Q: What surface does the binder cover on this DUF6626 family protein from Sphingomonadaceae? The target sequence, possibly a single domain, is: MIVDDIYTFFRAVGATSSHAQFSVQHMGHSRRYYDYLRCSRAQPNVRAVLRLALTLLDMALDSDLTPDQNRRASGLGKRAFAYVIRRCRPNHPSKR

The starting nanobody is: EVQLVESGGGLVQAGGSLRLSCVASGITDGLPLIAWYRQPPGNERDWVATIVRIFEIYADSVKGRFTVSRDNAKNTLYLQMNSLEPEDTATYYCWDWSRAIWGQGTLVTVSS

Here is the predicted structure of the unmutated complex.
């Protein structure tokens, strides 16, 4: 699951220290949200994944990270954004 | 209130080029997440290209032929379309992810 890969990366670079912090600070949900996703196999909320994608793309440009960390952040950020594009198909008010 | 206005569409010969513009008005916090979509006649709207931060992301069908760019000073998103093919015929829309709004669209017709 893309969110697990993002969490592992955030731990590695020191962007989060716990599931609760990750849920609240980076996903904008309740303290138990990440635990809920892991246990339930629920699809993550599109807004939460978009928030993660934007944070990751900012990390891809962060000069305080190593080039390898920048590259990993870019890859994860693009994967997260692709999830958003697939899940959030905008309405077609003039479908015909 | 925020409005998106596309322009630059028209009739062009196959192999030709067009540059589309999407001007955002009423913006106070920039164009953080804006994209190009297109709707071919009789079909659904399909994603074309997005710019996020400095990253340009393209659908496979347009990669290498289209270039998305942004002028933050003018609150304008551009789509440079080169090597146009008849299957590129569509109404082109810009979409703001943050506000969930569409522009009115600009028609591109590519004749063979």
């Amino acid at each position: 699951m893309i969110v697990d890969d993002i969490y592992t990366f955030f731990r590695a670079v020191g962007a989060t220290s716990s599931h609760a912090q990750f849920s609240v600070q980076h996903m904008g949900h309740s303290r138990r949200y990440y635990d809920y996703l892991r246990c339930s196999r629920a699809q993550p909320n599109v807004r939460a994944v978009l928030r993660l994608a934007l944070t990751l793309l900012d990390m891809a440009l962060d000069s305080d990270l190593t080039p390898d960390q920048n590259r990993r952040a870019s890859g994860l950020g693009k994967r997260a954004f692709a999830y958003v594009i697939r899940r959030c198909r905008p309405n077609h008010p003039s479908k015909r | 209130e925020v409005q998106l206005v596309e322009s630059g569409g028209g009739l062009v010969q196959a192999g030709g080029s067009l540059r589309l513009s999407c001007v955002a008005s009423g913006i106070t916090d920039g164009l953080p997440l804006i994209a190009w979509y297109r709707q071919p006649p009789g079909n659904e709207r399909d994603w074309v290209a997005t710019i996020v931060r400095i990253f340009e992301i393209y659908a496979d069908s347009v990669k290498g032929r289209f270039t998305v760019s942004r002028d933050n000073a003018k609150n304008t998103l551009y789509l440079q379309m080169n090597s146009l093919e008849p299957e590129d015929t569509a109404t082109y829309y810009c979409w703001d992810w943050s506000r969930a709004i569409w522009g009115q669209g600009t028609l591109v017709t590519v004749s063979s």

A: It covers a largely hydrophobic helical surface and an adjoining loop. With each chain numbered sequentially, the binder's CDR2 lies against the target's L57, A60, L61 and F81, while CDR3 and the framework meet the stretch from V84 to H92. All structures and outcomes here come from computation, not from measurement. Each round compares a mutation with the parent, the best design so far.

Q: Is W to L at position 95 predicted to be good or bad for binding?

A: Bad. In the parent, this CDR3 tryptophan rests against P90 in the target's loop. With leucine, the nanobody cannot be placed reliably. Proline rings stack well on aromatic faces, which leucine probably cannot imitate.

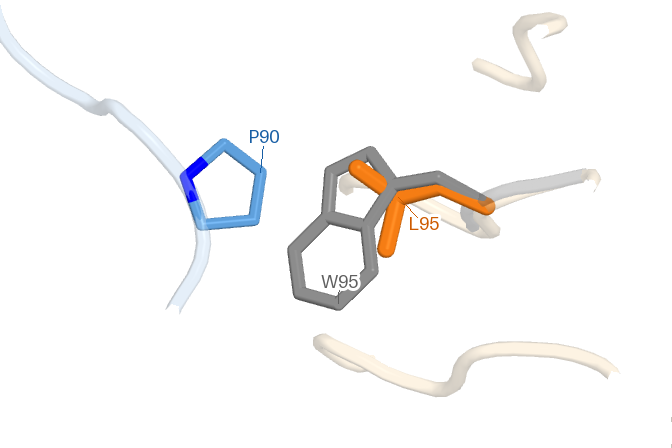
W to L at position 95 near target P90, laid onto the parent's pose, with the old side chain gray, the new one orange and the target blue. Each close-up shows one of several predicted models, with close polar atoms joined by dashes; some don't hold up in repeat predictions, and the text doesn't count them.

Q: Should I to P at position 54 be considered a gain-of-binding variant?

A: No, it is predicted to lose a great deal of binding. I54 in CDR2 touches the target's L61, and the mutant has no dependable pose. Proline restricts the backbone, which this parent's loop may not accommodate.

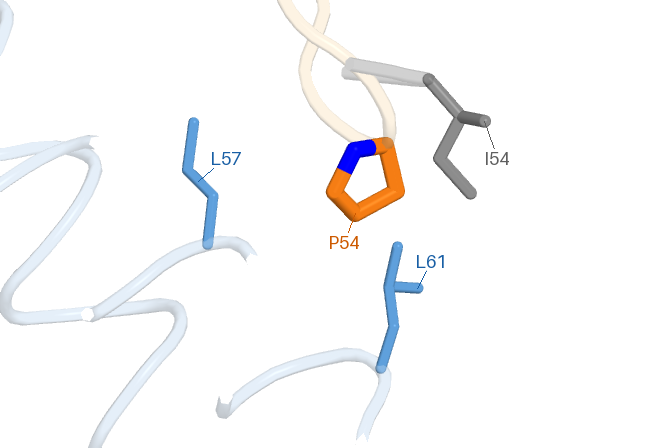
I to P at position 54, with target L57 and L61.

Q: How does predicted affinity change with I to K at position 57?

A: It falls sharply. The binder's I57, in CDR2, lies against the target's F81, and lysine leaves the docking uncertain. A positive charge is probably a poor fit beside that hydrophobic ring and the target's nearby K78.

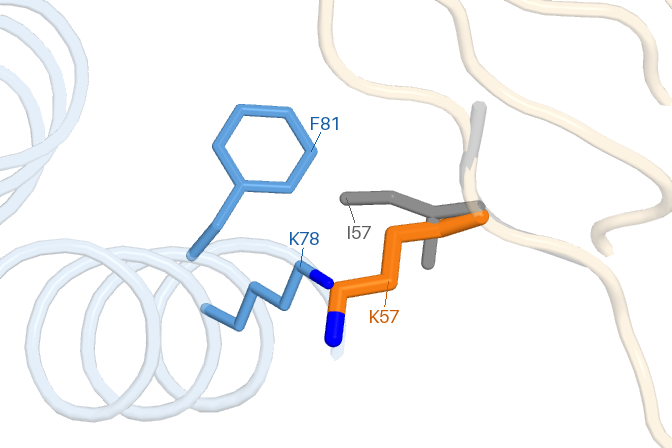
I to K at position 57, laid onto the parent's pose, with target K78 and F81.

Q: If we make T to Y at position 50, do we lose affinity?

A: Yes, predicted affinity falls. The small CDR2 threonine also contacts the target's F81. No convincing arrangement emerges with tyrosine, perhaps because its much larger side chain crowds the interface.

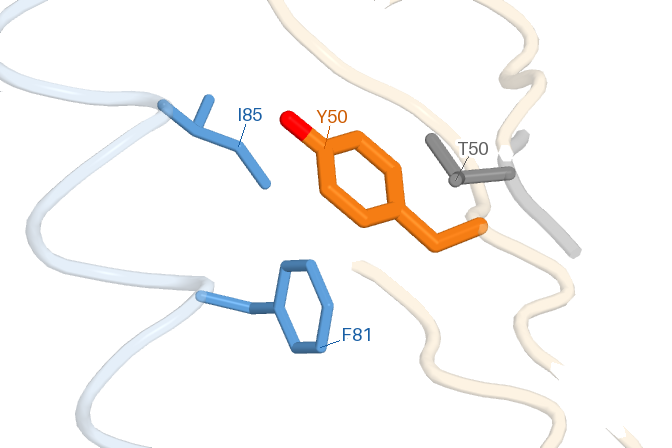
T to Y at position 50, with target F81 and I85.

Q: Would ordering W to P at position 97 give me a better binder?

A: No, a worse one is predicted. W97 in CDR3 covers the target's V84, I85 and C88, where the helix gives way to the loop. The mutant's placement is unclear, but losing so broad a hydrophobic side chain is a plausible cause. The starting design remains the parent.

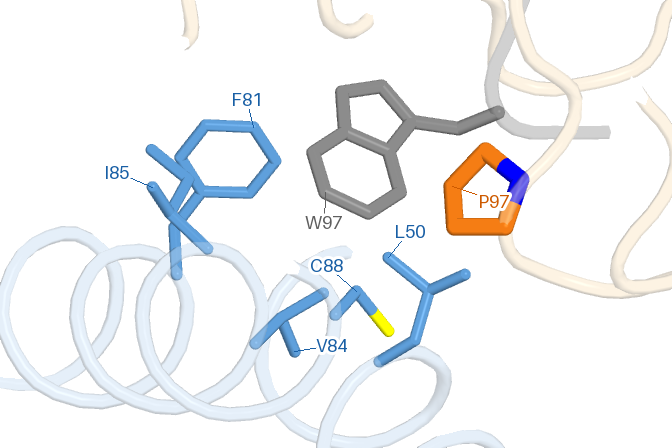
W to P at position 97, with target residues including V84, I85 and C88.

Q: Good or bad for predicted binding: R to G at position 53?

A: Good, and this becomes the parent. R53 in CDR2 lies against the target's L54 and forms a salt bridge with D58, whereas glycine only grazes L57. The pose shifts, and the binder's F55 gains contact with the target's S74, G77 and F81. Meanwhile, binder L33 loses target L50, binder T50 loses target F81, and binder V52 loses target L57.

Glycine's small size and flexibility may let F55 settle further onto the helices. An exposed salt bridge often contributes little, so the better fit could outweigh its loss.

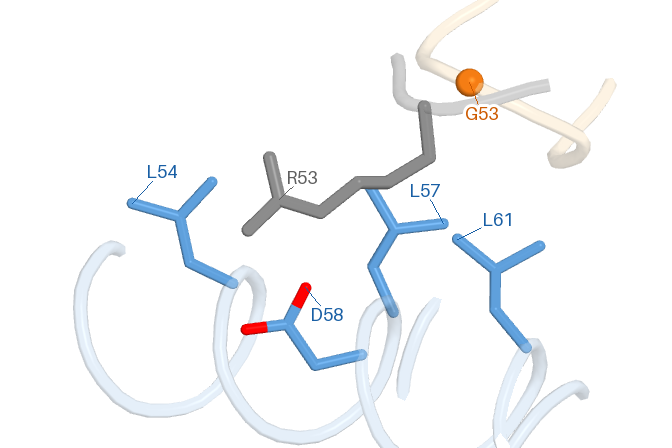
R to G at position 53, with target L54, L57, D58 and L61.

Q: Does W to I at position 97 count as a gain-of-binding variant?

A: No, the predicted loss is large. In the shifted pose, the binder's W97 contacts the target's C88 and P90, and isoleucine yields no trustworthy complex. Together with the proline result, this suggests that the site needs tryptophan's size or flat shape as well as its hydrophobicity.

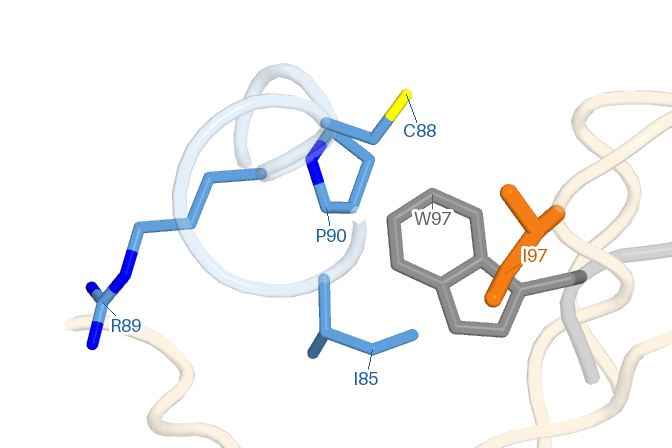
W to I at position 97, with target I85, C88, R89 and P90.

Q: Describe the change in predicted affinity from V to T at position 52.

A: It drops steeply. V52 in CDR2 sits against the target's F81, and the mutant finds no clear docking position. Threonine has nearly valine's shape but replaces a methyl with a hydroxyl, so the likely cost is burying a polar group against a nonpolar ring.

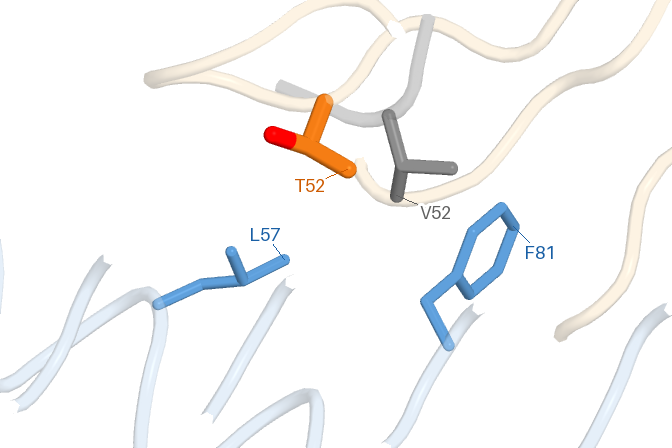
V to T at position 52, with target L57 and F81.

Q: Do we lose affinity with I to F at position 54?

A: Yes, a lot, according to the prediction. The binder's I54 now touches the target's A60 and L61, while the phenylalanine variant cannot be positioned with confidence. The ring may be too bulky for this spot against the helix.

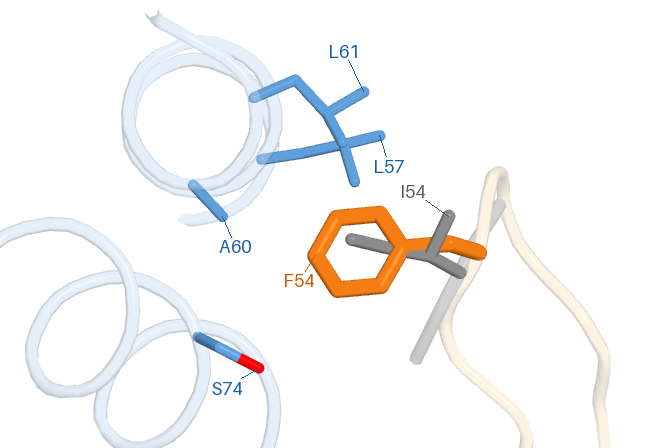
I to F at position 54, with target L57, A60, L61 and S74.

Q: Would P to N at position 32 be a better binder to order?

A: No, it is expected to be worse. Neither residue at this CDR1 position keeps a steady contact with the target, although the binder's I57 loses its contact with the target's A82. The local contacts do not explain the result; proline may help indirectly by shaping its loop.

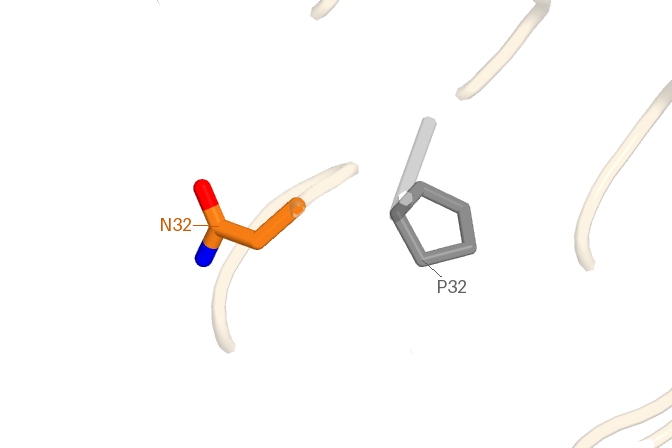
P to N at position 32, with no target residue close enough to draw.

Q: Is Y to G at position 58 good or bad for binding?

A: Very bad, in the prediction. Y58 in CDR2 only brushes the target's R86, yet with glycine the pose becomes uncertain. So light a contact hardly explains the loss, and the tyrosine may instead support the nanobody's own structure.

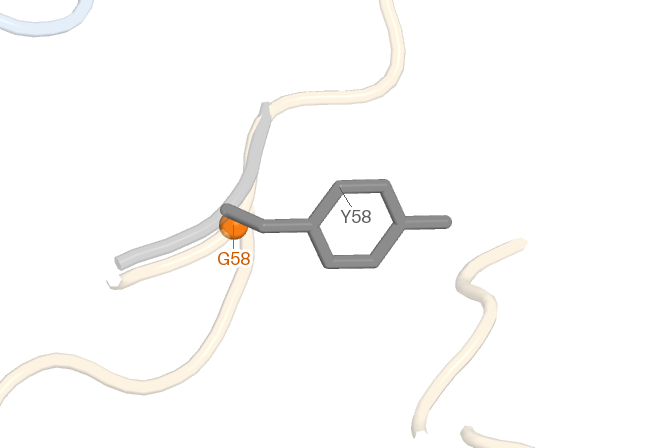
Y to G at position 58, with no target residue near enough to show.

Q: Should W to A at position 95 be considered a gain-of-binding variant?

A: No, predicted binding is far weaker. The binder's W95 still rests on the target's P90, and alanine gives no reliable placement. As with leucine, the missing aromatic surface is a likely reason, though the tryptophan may also brace CDR3.

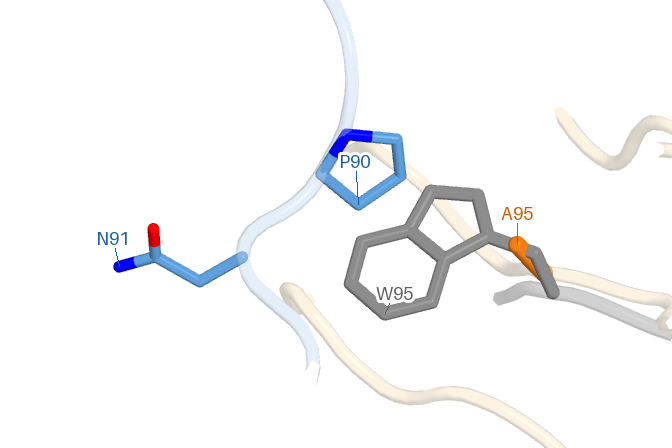
W to A at position 95, with target P90 and N91.

Q: What happens to predicted affinity with Y to R at position 58?

A: It falls a long way. The parent's tyrosine just reaches the target's R86, and the mutant's binding arrangement is unresolved. Repulsion between arginines is possible, but cannot account for the glycine result. A structural role for tyrosine would fit both. The parent still carries only R to G at position 53.

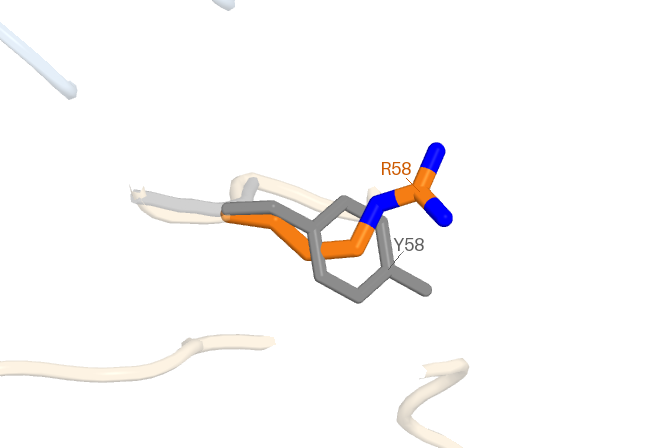
Y to R at position 58, laid onto the parent's pose, with no target residue close enough to draw.

Q: If we make F to W at position 55, do we lose affinity?

A: No, we gain predicted affinity, and the mutation is carried forward. F55 in CDR2 fits among the target's L57, A60, S74, G77, K78 and F81. Tryptophan keeps all of these, reaches L56 and makes a hydrogen bond to S74. Elsewhere, the binder's R45 loses contact with the target's H92.

The small target residues A60 and G77 probably leave room for the larger ring system, and tryptophan's ring NH offers a hydrogen bond donor that phenylalanine lacks.

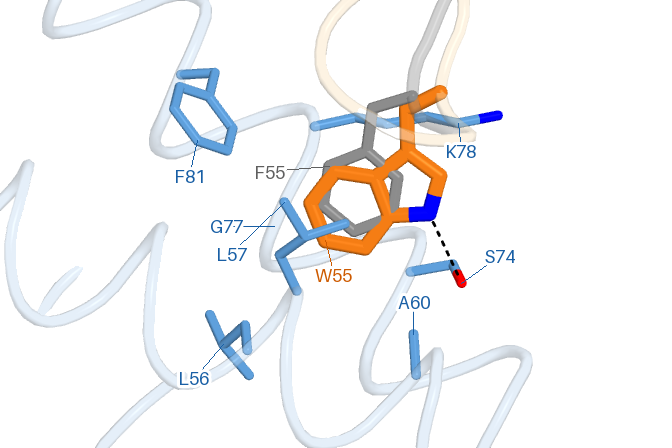
F to W at position 55, with target L56, L57, A60, S74, G77, K78 and F81.

Q: Would ordering T to K at position 28 give me a better binder than I have now?

A: No, the prediction is for a roughly equivalent one, so the parent stays. Neither threonine nor lysine at this CDR1 position makes lasting contact with the target. The added charge probably just sits in solvent.

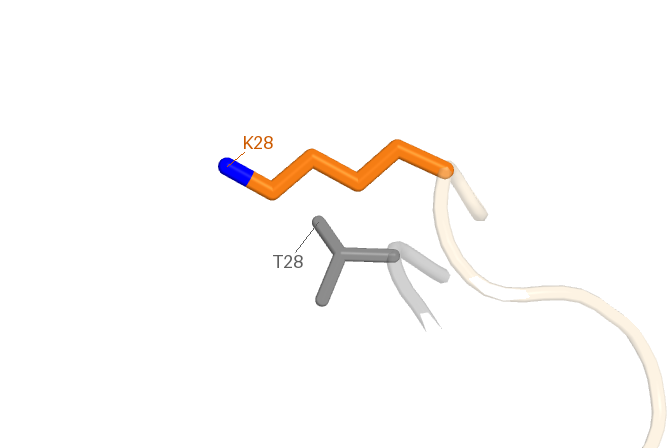
T to K at position 28, with no target residue near enough to show.

Q: On this parent, is I to P at position 54 good or bad for binding?

A: Good, by the prediction, and it is kept. The binder's I54 touches the target's L61, while proline touches both L57 and L61.

The same mutation is strongly unfavorable in the starting design, but it now sits between G53 and W55. With those neighbors, proline may fix a turn that suits the helical surface. The rounds do not separate which neighbor makes the difference.

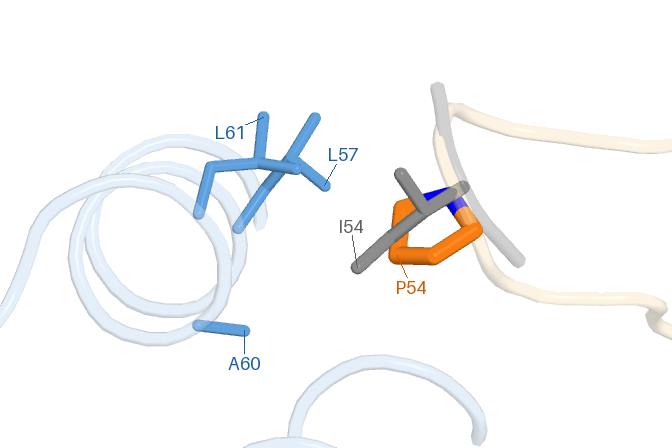
I to P at position 54, with target L57, A60 and L61.

Q: Which design is best overall?

A: The one combining R to G at position 53, I to P at position 54 and F to W at position 55. It is predicted to bind far better than the start, though its modelled interface is only moderately certain. Its sequence is: EVQLVESGGGLVQAGGSLRLSCVASGITDGLPLIAWYRQPPGNERDWVATIVGPWEIYADSVKGRFTVSRDNAKNTLYLQMNSLEPEDTATYYCWDWSRAIWGQGTLVTVSS

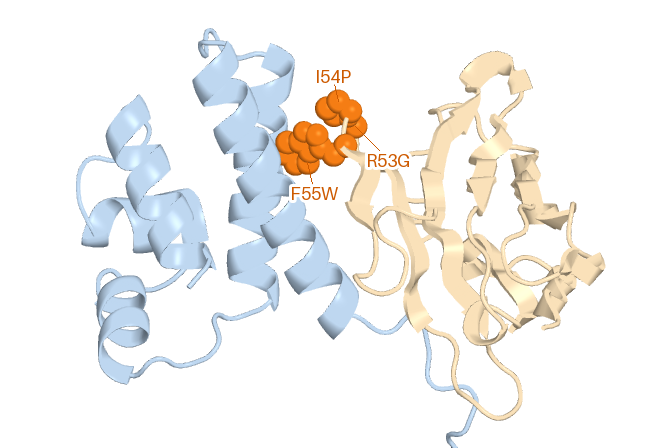
The final complex, with the target pale blue, the binder pale orange and the side chains that differ from the start as orange spheres.

Q: What does this target want from a binder?

A: On the helices, the predictions favor tryptophan at binder position 55, filling the space between the target's L57, G77 and F81 and hydrogen bonding to S74. They favor glycine at 53, and proline at 54 once both those neighbors are in place. The target's F81 suits the nonpolar side chains of binder V52 and I57.

At the target's loop, they favor keeping the binder's W95 and W97 against P90. Binder Y37 and W102 also meet P90, W47 meets I85, and E44 and D60 form salt bridges with the target's R89 and R86, although no round tests these positions.

The predictions argue against polar or charged groups facing F81, bulky aromatics at binder positions 50 and 54, and smaller replacements for either CDR3 tryptophan. They also favor keeping the binder's P32 and Y58, even though these make little or no contact with the target.